A tryptophan on a helix is the most distinctive residue of this site, which also offers a loop methionine, a phenylalanine and several charged side chains. The target is a pyridoxamine 5'-phosphate oxidase family protein from Sciscionella, and the binder is an 83-residue minibinder.

Target sequence: MSWSILRAQAPEHAERIENALTAQQHTILATVRADGSPRVSGMELDFFEGELYFGSMPGAWKGRDLDRDPRFALHNCSTLEGEMTIGDAKIAGTARRITDSAVLDRFAAWLREEQEFDPSTGFDLFGTELTEAVLIRVVGDELVFDIWKPGEGVRQTQRR

Starting design: GPILVTADYTPAEIAQLIDDNPGSNEVVATIRFEDEDGNEKIATIIFEMKRDANAKVTQAYFTKYPEGFDPSQFFEDLGIYVR

Here is the predicted structure of the unmutated complex.
């Protein structure tokens, strides 16, 4: 999993992305259907033990998509006009089901103790590997693009 | 007792019934849905809810739903944004 790698390499970029992704309860998750067509769905993100996870109710179609084809893309939800100071956060990568009972048990305890959520109702859990993390924001009269890829660090470009 | 829903209720009407019955934490509903192949189905679903001190739903989960039904999408359609 590579959220922690992003955070170590580019801590301010990771913080801004996390702020944008958690500004609303849900993000927009894109997954691949069995026929190759796209699906979008809501996804509440779980930042747990320094990594990004997707925790969802059992049997959700987004989870079945990921079991078949682990590729995903993520975008924060827009909030209000003028919210471009938080920015648009875009993440791409792969998400794979967590089957390690030690991780599942710690995640369940975290849900109960820190998220006030009863994990006995069941959950699916996916761990993420990132291929790209992008933040787009307005600074003054410019659009500023911060683009991170594993092993390349953050590159910044601007437009008017 | 449980909130009973017939197949002619819209998602907005179901959400309103949930809000109007803060003492009830179970819904038994007959619903129409499309399965993965695009076929229209009618089935019974049952889900339970947990509420905070203001009776706002904070968690929901199914105890019964049919094959071919996306449980996560159903709650989104009700505006119940739980995990």
């Amino acid at each position: 999993m590579s959220w922690s790698i992003l955070r170590a390499q580019a801590p301010e970029h990771a913080e801004r992305i996390e702020n944008a992704l958690t500004a609303q309860q849900h993000t927009i998750l894109a997954t691949v259907r069995a026929d190759g067509s796209p699906r979008v769905s809501g996804m509440e993100l779980d930042f747990f033990e320094g990594e990004l996870y997707f925790g969802s109710m059992p049997g959700a179609w987004k989870g079945r998509d990921l079991d078949r084809d682990p590729r995903f893309a993520l975008h924060n939800c827009s909030t209000l006009e003028g919210e471009m100071t938080i920015g648009d956060a875009k993440i791409a990568g792969t998400a794979r089901r967590i089957t390690d009972s030690a991780v599942l048990d710690r995640f369940a305890a975290w849900l109960r103790e820190e998220q006030e959520f009863d994990p006995s109702t069941g959950f699916d859990l996916f761990g993420t590997e990132l291929t790209e993390a992008v933040l787009i924001r307005v600074v003054g009269d410019e659009l500023v693009f911060d683009i991170w890829k594993p092993g390349e660090g953050v590159r910044q470009t601007q437009r008017r | 007792g449980p909130i009973l829903v017939t197949a002619d209720y819209t998602p907005a009407e179901i959400a309103q019934l949930i809000d109007d019955n803060p003492g009830s934490n179970e819904v038994v509903a007959t619903i129409r849905f499309e399965d993965e192949d695009g076929n229209e189905k009618i089935a019974t679903i049952i889900f339970e809810m947990k509420r905070d001190a203001n009776a706002k739903v904070t968690q929901a989960y199914f105890t019964k739903y049919p094959e071919g039904f996306d449980p996560s999408q159903f709650f989104e359609d009700l505006g119940i944004y739980v995990r």

Every structure here, and every verdict on binding, is computed rather than measured. Each round makes a change to the current lead, the best design so far.

## Round 1: Asp70→Arg

Binder Asp70, in a loop, rests against target Trp61 and hydrogen-bonds to its backbone. Is Asp70→Arg likely to strengthen binding?

Result: No, it probably weakens it greatly, and the starting design remains the lead. No reliable bound arrangement emerges. Arginine is longer and oppositely charged, so it presumably cannot reproduce the aspartate's hydrogen bond.

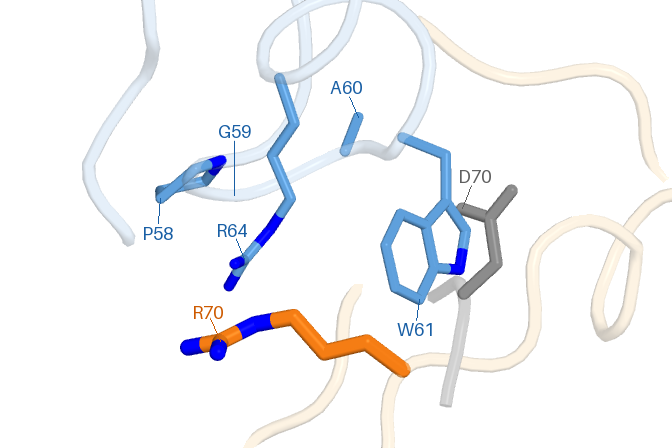
Asp70→Arg, with the old side chain in gray, the new one in orange, and target residues, including Ala60, Trp61 and Arg64, in blue. The close-ups each come from a single predicted structure, whose polar contacts are dashed; the text follows the consensus of the predictions, so the two can differ.

## Round 2: Ala60→Phe

The binder's Ala60, on strand 4, only grazes target Met57. Does Ala60→Phe leave binding intact?

Result: No, it is predicted to impair binding severely, so alanine stays. The variant cannot be placed on the target with confidence. There may be too little room here for an aromatic ring.

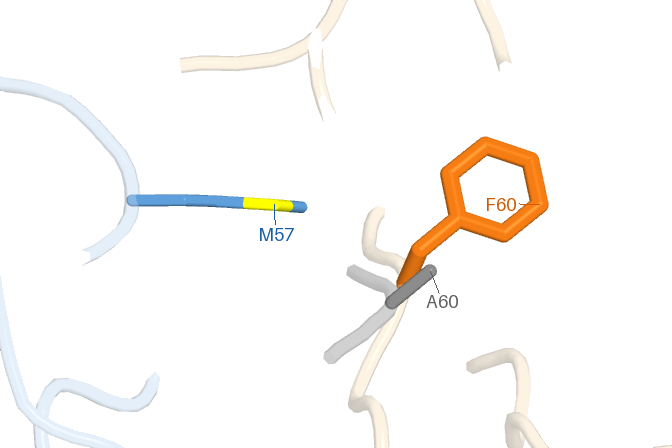
Binder Ala60→Phe beside target Met57.

## Round 3: Gln59→Tyr

Binder Gln59, on strand 4, lies against target Phe117 and Asp118 and hydrogen-bonds to Thr121 and the Asp118 backbone. How does the Gln59→Tyr variant fare compared with the current lead?

Result: It is predicted to fare about equally and is not kept. Tyrosine retains only the Phe117 contact, and binder Lys50 parts from target Asp118. New links elsewhere may compensate: binder Glu36 pairs with target Arg68, and binder Tyr65 bonds to the backbone of target Pro58.

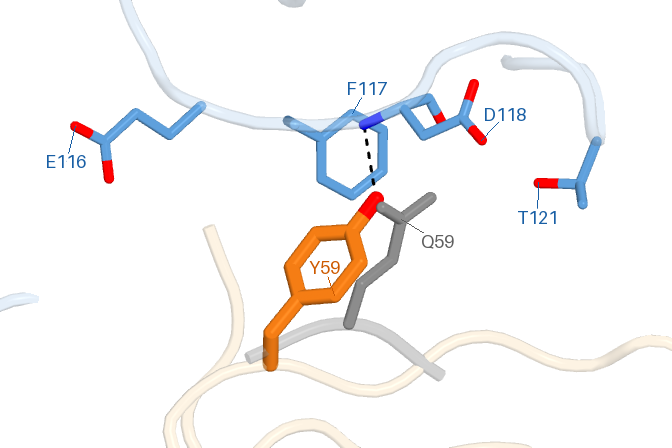
Gln59→Tyr with target Phe117, Asp118 and Thr121.

## Round 4: Asp70→Glu

This change lengthens binder Asp70, the loop residue bonded to the backbone of target Trp61, while keeping its charge. What does Asp70→Glu do to complex formation?

Result: Complex formation is predicted to be strongly disfavoured, and aspartate stays. The model finds no convincing complex. Since arginine and glutamate both fail, the position seems to depend on aspartate's short reach, with negative charge alone being insufficient.

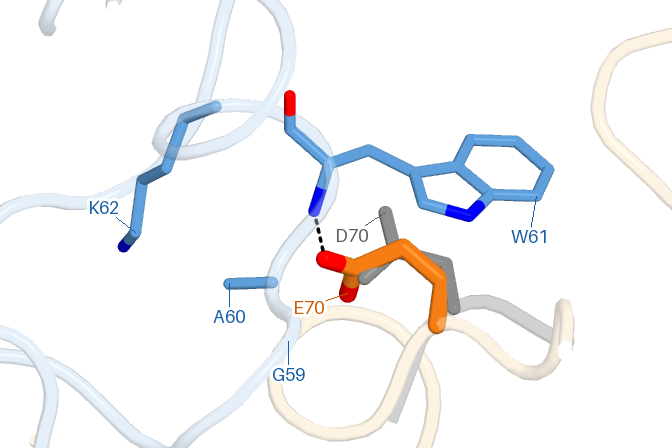
Asp70→Glu near target Gly59, Ala60, Trp61 and Lys62.

## Round 5: Ala60→Gly

Glycine removes the methyl group of binder Ala60, which brushes target Met57 from strand 4. Tighter or looser binding after Ala60→Gly?

Result: Neither, really, by prediction, and the lead is unchanged. Glycine stays just within reach of Met57. The methyl group apparently adds little, and the contrast with phenylalanine suggests that being small is what matters.

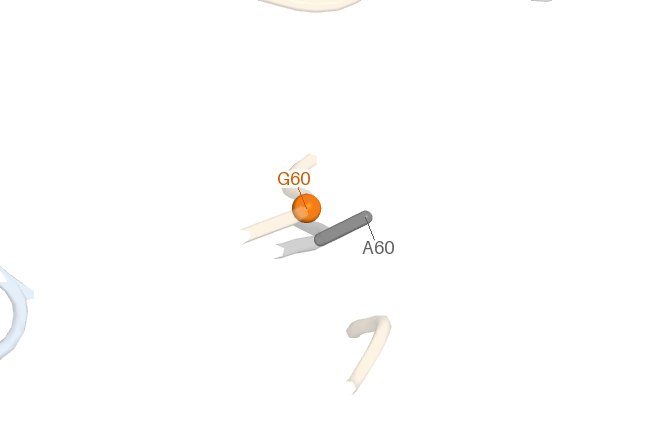
Close-up of Ala60→Gly in the binder.

## Round 6: Lys50→Tyr

Binder Lys50, on strand 3, leans on target Asp118 and forms a salt bridge with it. Is Lys50→Tyr likely to strengthen binding?

Result: Yes, likely, and this variant becomes the current lead. Tyrosine hydrogen-bonds to target Asp118 and lies against both it and Thr121. Elsewhere, binder Ser72 lets go of target Ala60 and Lys62, while binder Glu36 approaches target Asp65 and Arg68. The ring may help by covering more surface while still giving Asp118 a polar partner.

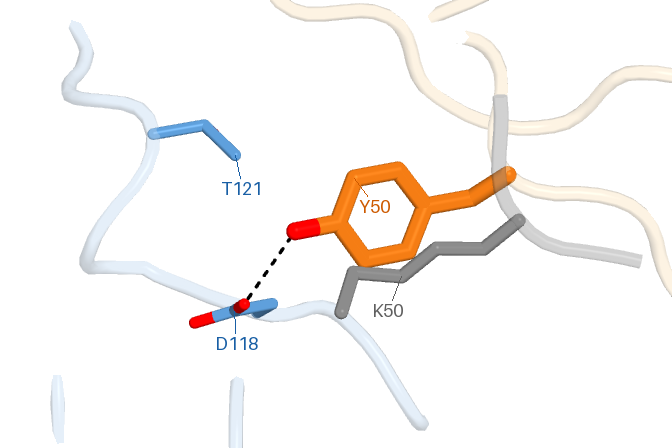
Lys50→Tyr with target Asp118 and Thr121.

## Round 7: Gln59→Phe

On strand 4, binder Gln59 still touches target Phe117 and bonds to Thr121 and the Asp118 backbone. Does Gln59→Phe leave binding intact?

Result: No, predicted binding suffers badly, and glutamine stays. No dependable placement is found. Phenylalanine's side chain cannot make glutamine's hydrogen bonds. Tyrosine also loses them in round 3, yet is tolerated, so the difference may lie in its hydroxyl or in the presence of binder Tyr50 this time.

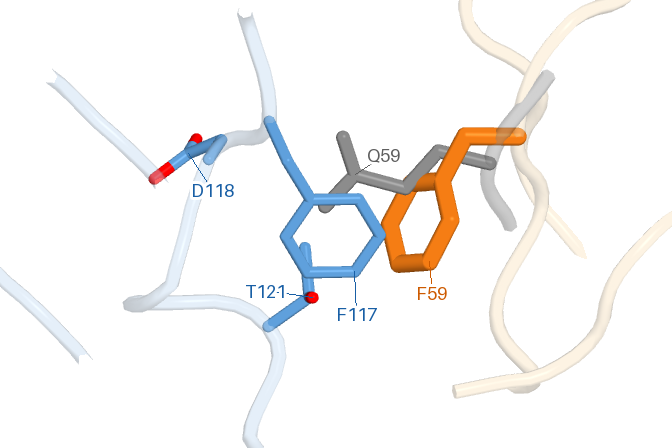
Gln59→Phe, overlaid on the earlier design's pose, with target Phe117, Asp118 and Thr121.

## Round 8: Glu76→Gln

Binder Glu76, on helix 2, contacts target Ser41 and hydrogen-bonds to the Gly42 backbone. How does Glu76→Gln compare with the current lead?

Result: It fares about equally in the prediction, so glutamate stays. Glutamine keeps the backbone bond and sits against target His26 and Gly42. That bond apparently needs no negative charge.

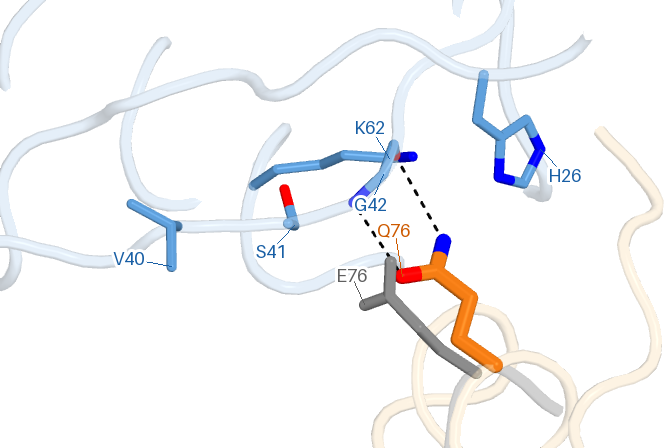
Glu76→Gln among target His26, Ser41, Gly42 and Lys62.

## Round 9: Glu36→Tyr

Binder Glu36, in a loop, forms a salt bridge with target Arg68 but sits close to the like charge of target Asp65. How does Glu36→Tyr affect complex formation?

Result: Complex formation is predicted to be favoured, and Tyr36 joins Tyr50 in the current lead. The new tyrosine settles against target Trp61 and Arg64 and hydrogen-bonds to Arg68 and to the side chain and backbone of Asp65. It probably relieves charge repulsion while adding a broad surface to meet the tryptophan.

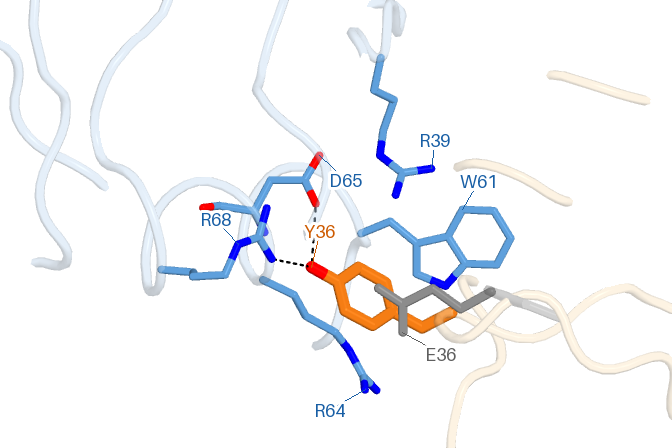
Glu36→Tyr with target Trp61, Arg64, Asp65 and Arg68.

## Round 10: Val82→Asn

Val82, in the binder's terminal loop, nestles against target Met57. Tighter or looser binding after Val82→Asn?

Result: Looser, by prediction, so valine stays. Asparagine only skims target His26, Met57 and Phe117, although binder Ser72 now reaches Met57. A polar amide is probably a poorer partner for the greasy methionine than valine's branched hydrocarbon.

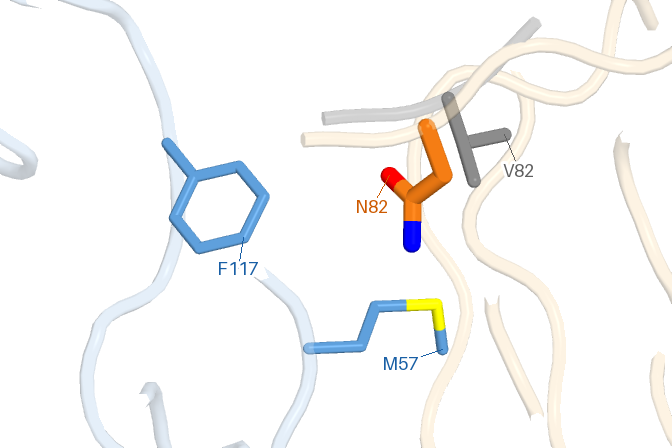
Val82→Asn near target Met57 and Phe117.

## Round 11: Glu48→Lys

Binder Glu48, on strand 3, has no consistent contact with the target. Is Glu48→Lys likely to strengthen binding?

Result: No, it is probably neutral, and it is not kept. Lysine finds no lasting partner either. Binder Tyr50 slips off target Thr121, while binder Tyr65 and Pro71 gain contacts along the target loop from Pro58 to Ala60. The charge reversal probably matters little because it lies outside the interface.

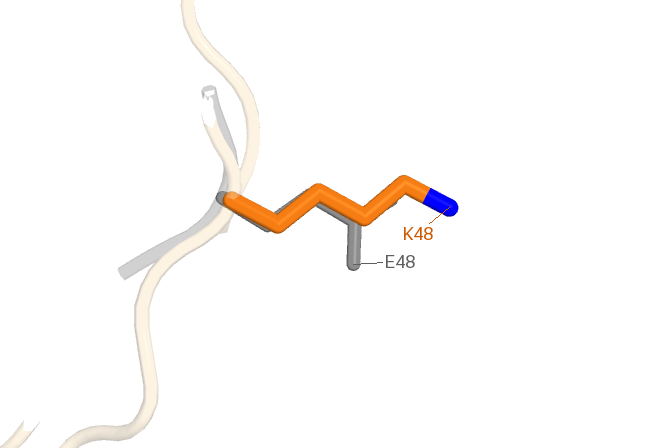
Close-up of Glu48→Lys in the binder.

## Round 12: Phe62→Asp

Binder Phe62, on strand 4, makes only glancing contact with target Met57. Does Phe62→Asp leave binding intact?

Result: No, it is expected to damage binding heavily, and the change is dropped. No trustworthy complex is obtained. So faint a contact hardly explains the loss. The ring may support the binder's own structure, in surroundings too hydrophobic for a charge.

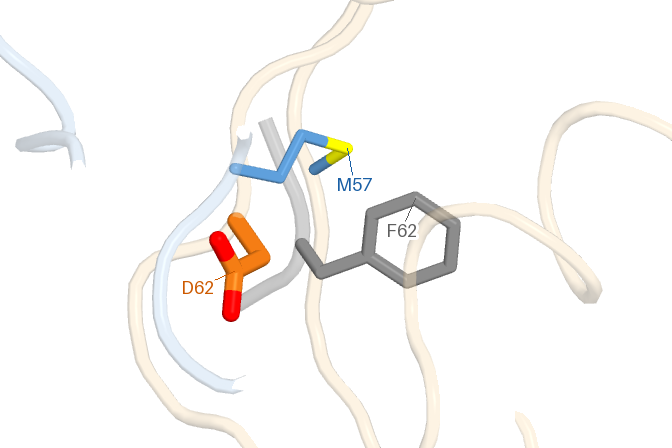
Phe62→Asp beside target Met57.

## Round 13: Phe62→Ile

Here binder Phe62, at the fringe of target Met57, gives way to a smaller, branched hydrophobic residue. How does Phe62→Ile fare against the target compared with the current lead?

Result: It is predicted to fare worse, and phenylalanine stays. Isoleucine makes no sustained target contact, and binder Pro71 replaces binder Asp70 against target Ala60. The loss is milder than with aspartate, suggesting that hydrophobicity helps but that the ring's size or shape also counts.

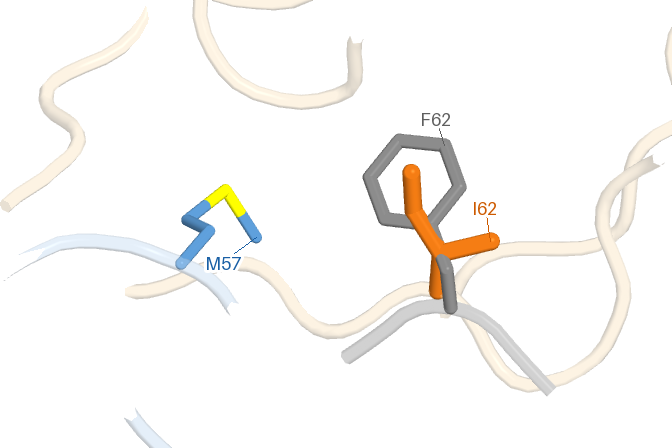
Phe62→Ile beside target Met57.

## Round 14: Tyr50→Lys

Binder Tyr50, on strand 3, bonds to target Asp118 and touches Thr121. What does Tyr50→Lys, which restores the starting residue, do to complex formation?

Result: It is predicted to leave complex formation essentially unaffected, and tyrosine stays. Lysine does not recover its salt bridge, and binder Gln59 loses hold of target Phe117 and Asp118. These losses do not explain a neutral outcome. Tyrosine's advantage in round 6 may depend on context, counting for less once binder Tyr36 is present.

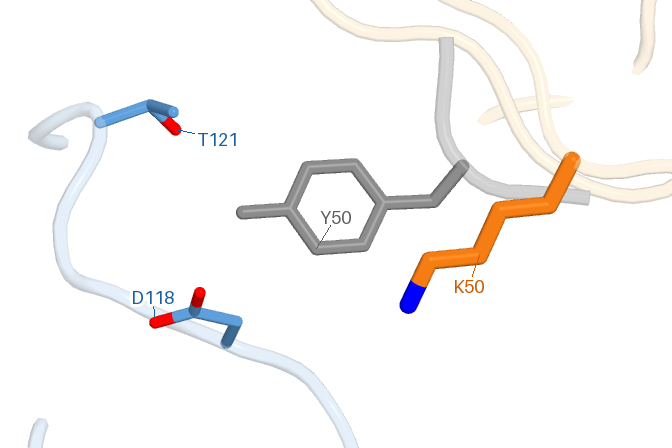
Tyr50→Lys with target Asp118 and Thr121.

## Round 15: Phe75→Tyr

Binder Phe75, on helix 2, presses against target Met57. Tighter or looser binding after Phe75→Tyr?

Result: Much looser, by prediction, so phenylalanine stays. Tyrosine still meets Met57, and the contacts offer no explanation. One possibility is that the added hydroxyl is buried in a tight, nonpolar space without a hydrogen-bond partner.

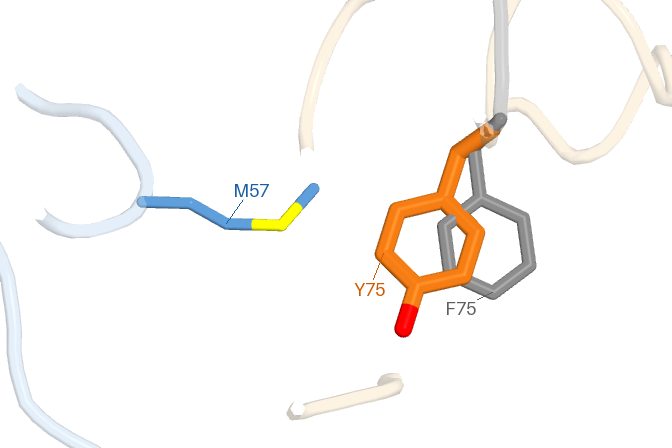
Phe75→Tyr beside target Met57.

## Round 16: Tyr65→Gln

Binder Tyr65, in a loop, scarcely reaches target Pro58. Is Tyr65→Gln likely to strengthen binding?

Result: Yes, likely, and Gln65 enters the current lead. Glutamine hydrogen-bonds to the Pro58 backbone. Binder Pro71 gains contact with target Gly59 and Ala60 as binder Asp70 leaves the latter, and the backbone of binder Tyr81 bonds to target Gln25. Tyrosine also makes the Pro58 bond in some neutral variants, so the gain may owe something to the slimmer, flexible amide fitting this loop better.

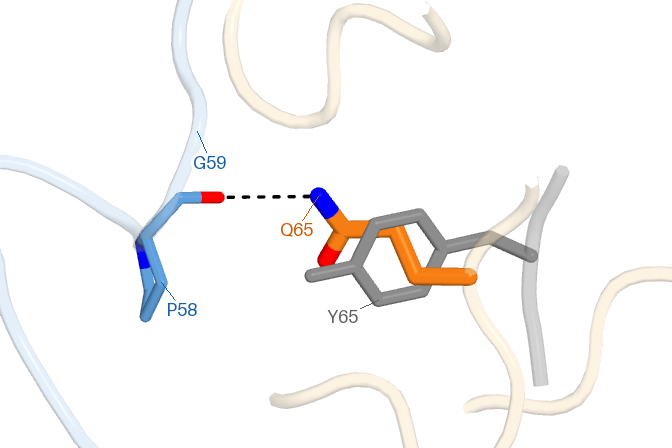
Tyr65→Gln with target Pro58 and Gly59.

## Round 17: Tyr81→Phe

Binder Tyr81, in the terminal loop, lies against target His26 and bonds through its own backbone to target Gln25. Does Tyr81→Phe leave binding intact?

Result: Yes, predicted binding is essentially untouched, and tyrosine stays. Phenylalanine keeps the His26 contact but lacks the Gln25 bond, suggesting that both this bond and the hydroxyl are dispensable.

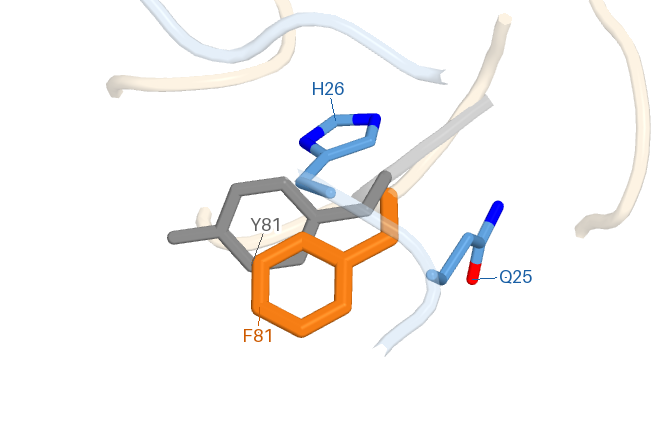
Tyr81→Phe with target Gln25 and His26.

## What this target wants

The best design overall carries Glu36→Tyr + Lys50→Tyr + Tyr65→Gln. It is predicted to bind far better than the starting design, and its interface is modelled with confidence.

Final design: GPILVTADYTPAEIAQLIDDNPGSNEVVATIRFEDYDGNEKIATIIFEMYRDANAKVTQAYFTKQPEGFDPSQFFEDLGIYVR

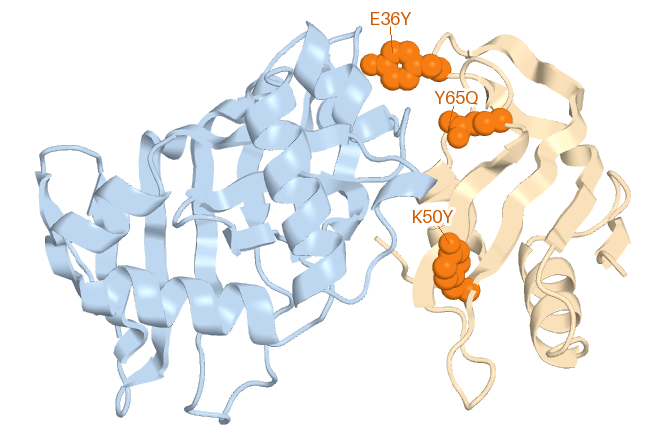
The final complex, with the target in pale blue, the binder in pale orange, and side chains that differ from the start as orange spheres.

Around target Trp61, the predictions favour binder Tyr36, which combines ring contact with hydrogen bonds to target Asp65 and Arg68, and the short binder Asp70, which bonds to the tryptophan's backbone. Both longer replacements at position 70 fare far worse.

Around target Met57, they favour the binder's nonpolar Phe62, Phe75 and Val82, with a small residue at binder position 60. Avoid added polarity at 62, 75 or 82, even a hydroxyl on Phe75, as well as isoleucine at 62 and a bulky ring at 60. Nearby, binder Gln65 suits the backbone of target Pro58.

At target Phe117, Asp118 and Thr121, the predictions favour side chains that offer both surface contact and a polar group. Binder Gln59 and Tyr50 do so, though tyrosine's advantage over lysine depends on context, and phenylalanine at 59 is best avoided.

The binder has more freedom at 76 (glutamate or glutamine), 81 (tyrosine or phenylalanine) and 48 (glutamate or lysine). Binder Pro71 lies along the target's Met57 loop, and binder Arg83 forms salt bridges with target Glu44 and Asp46. Both belong to the modelled interface, but no round tests how much they contribute.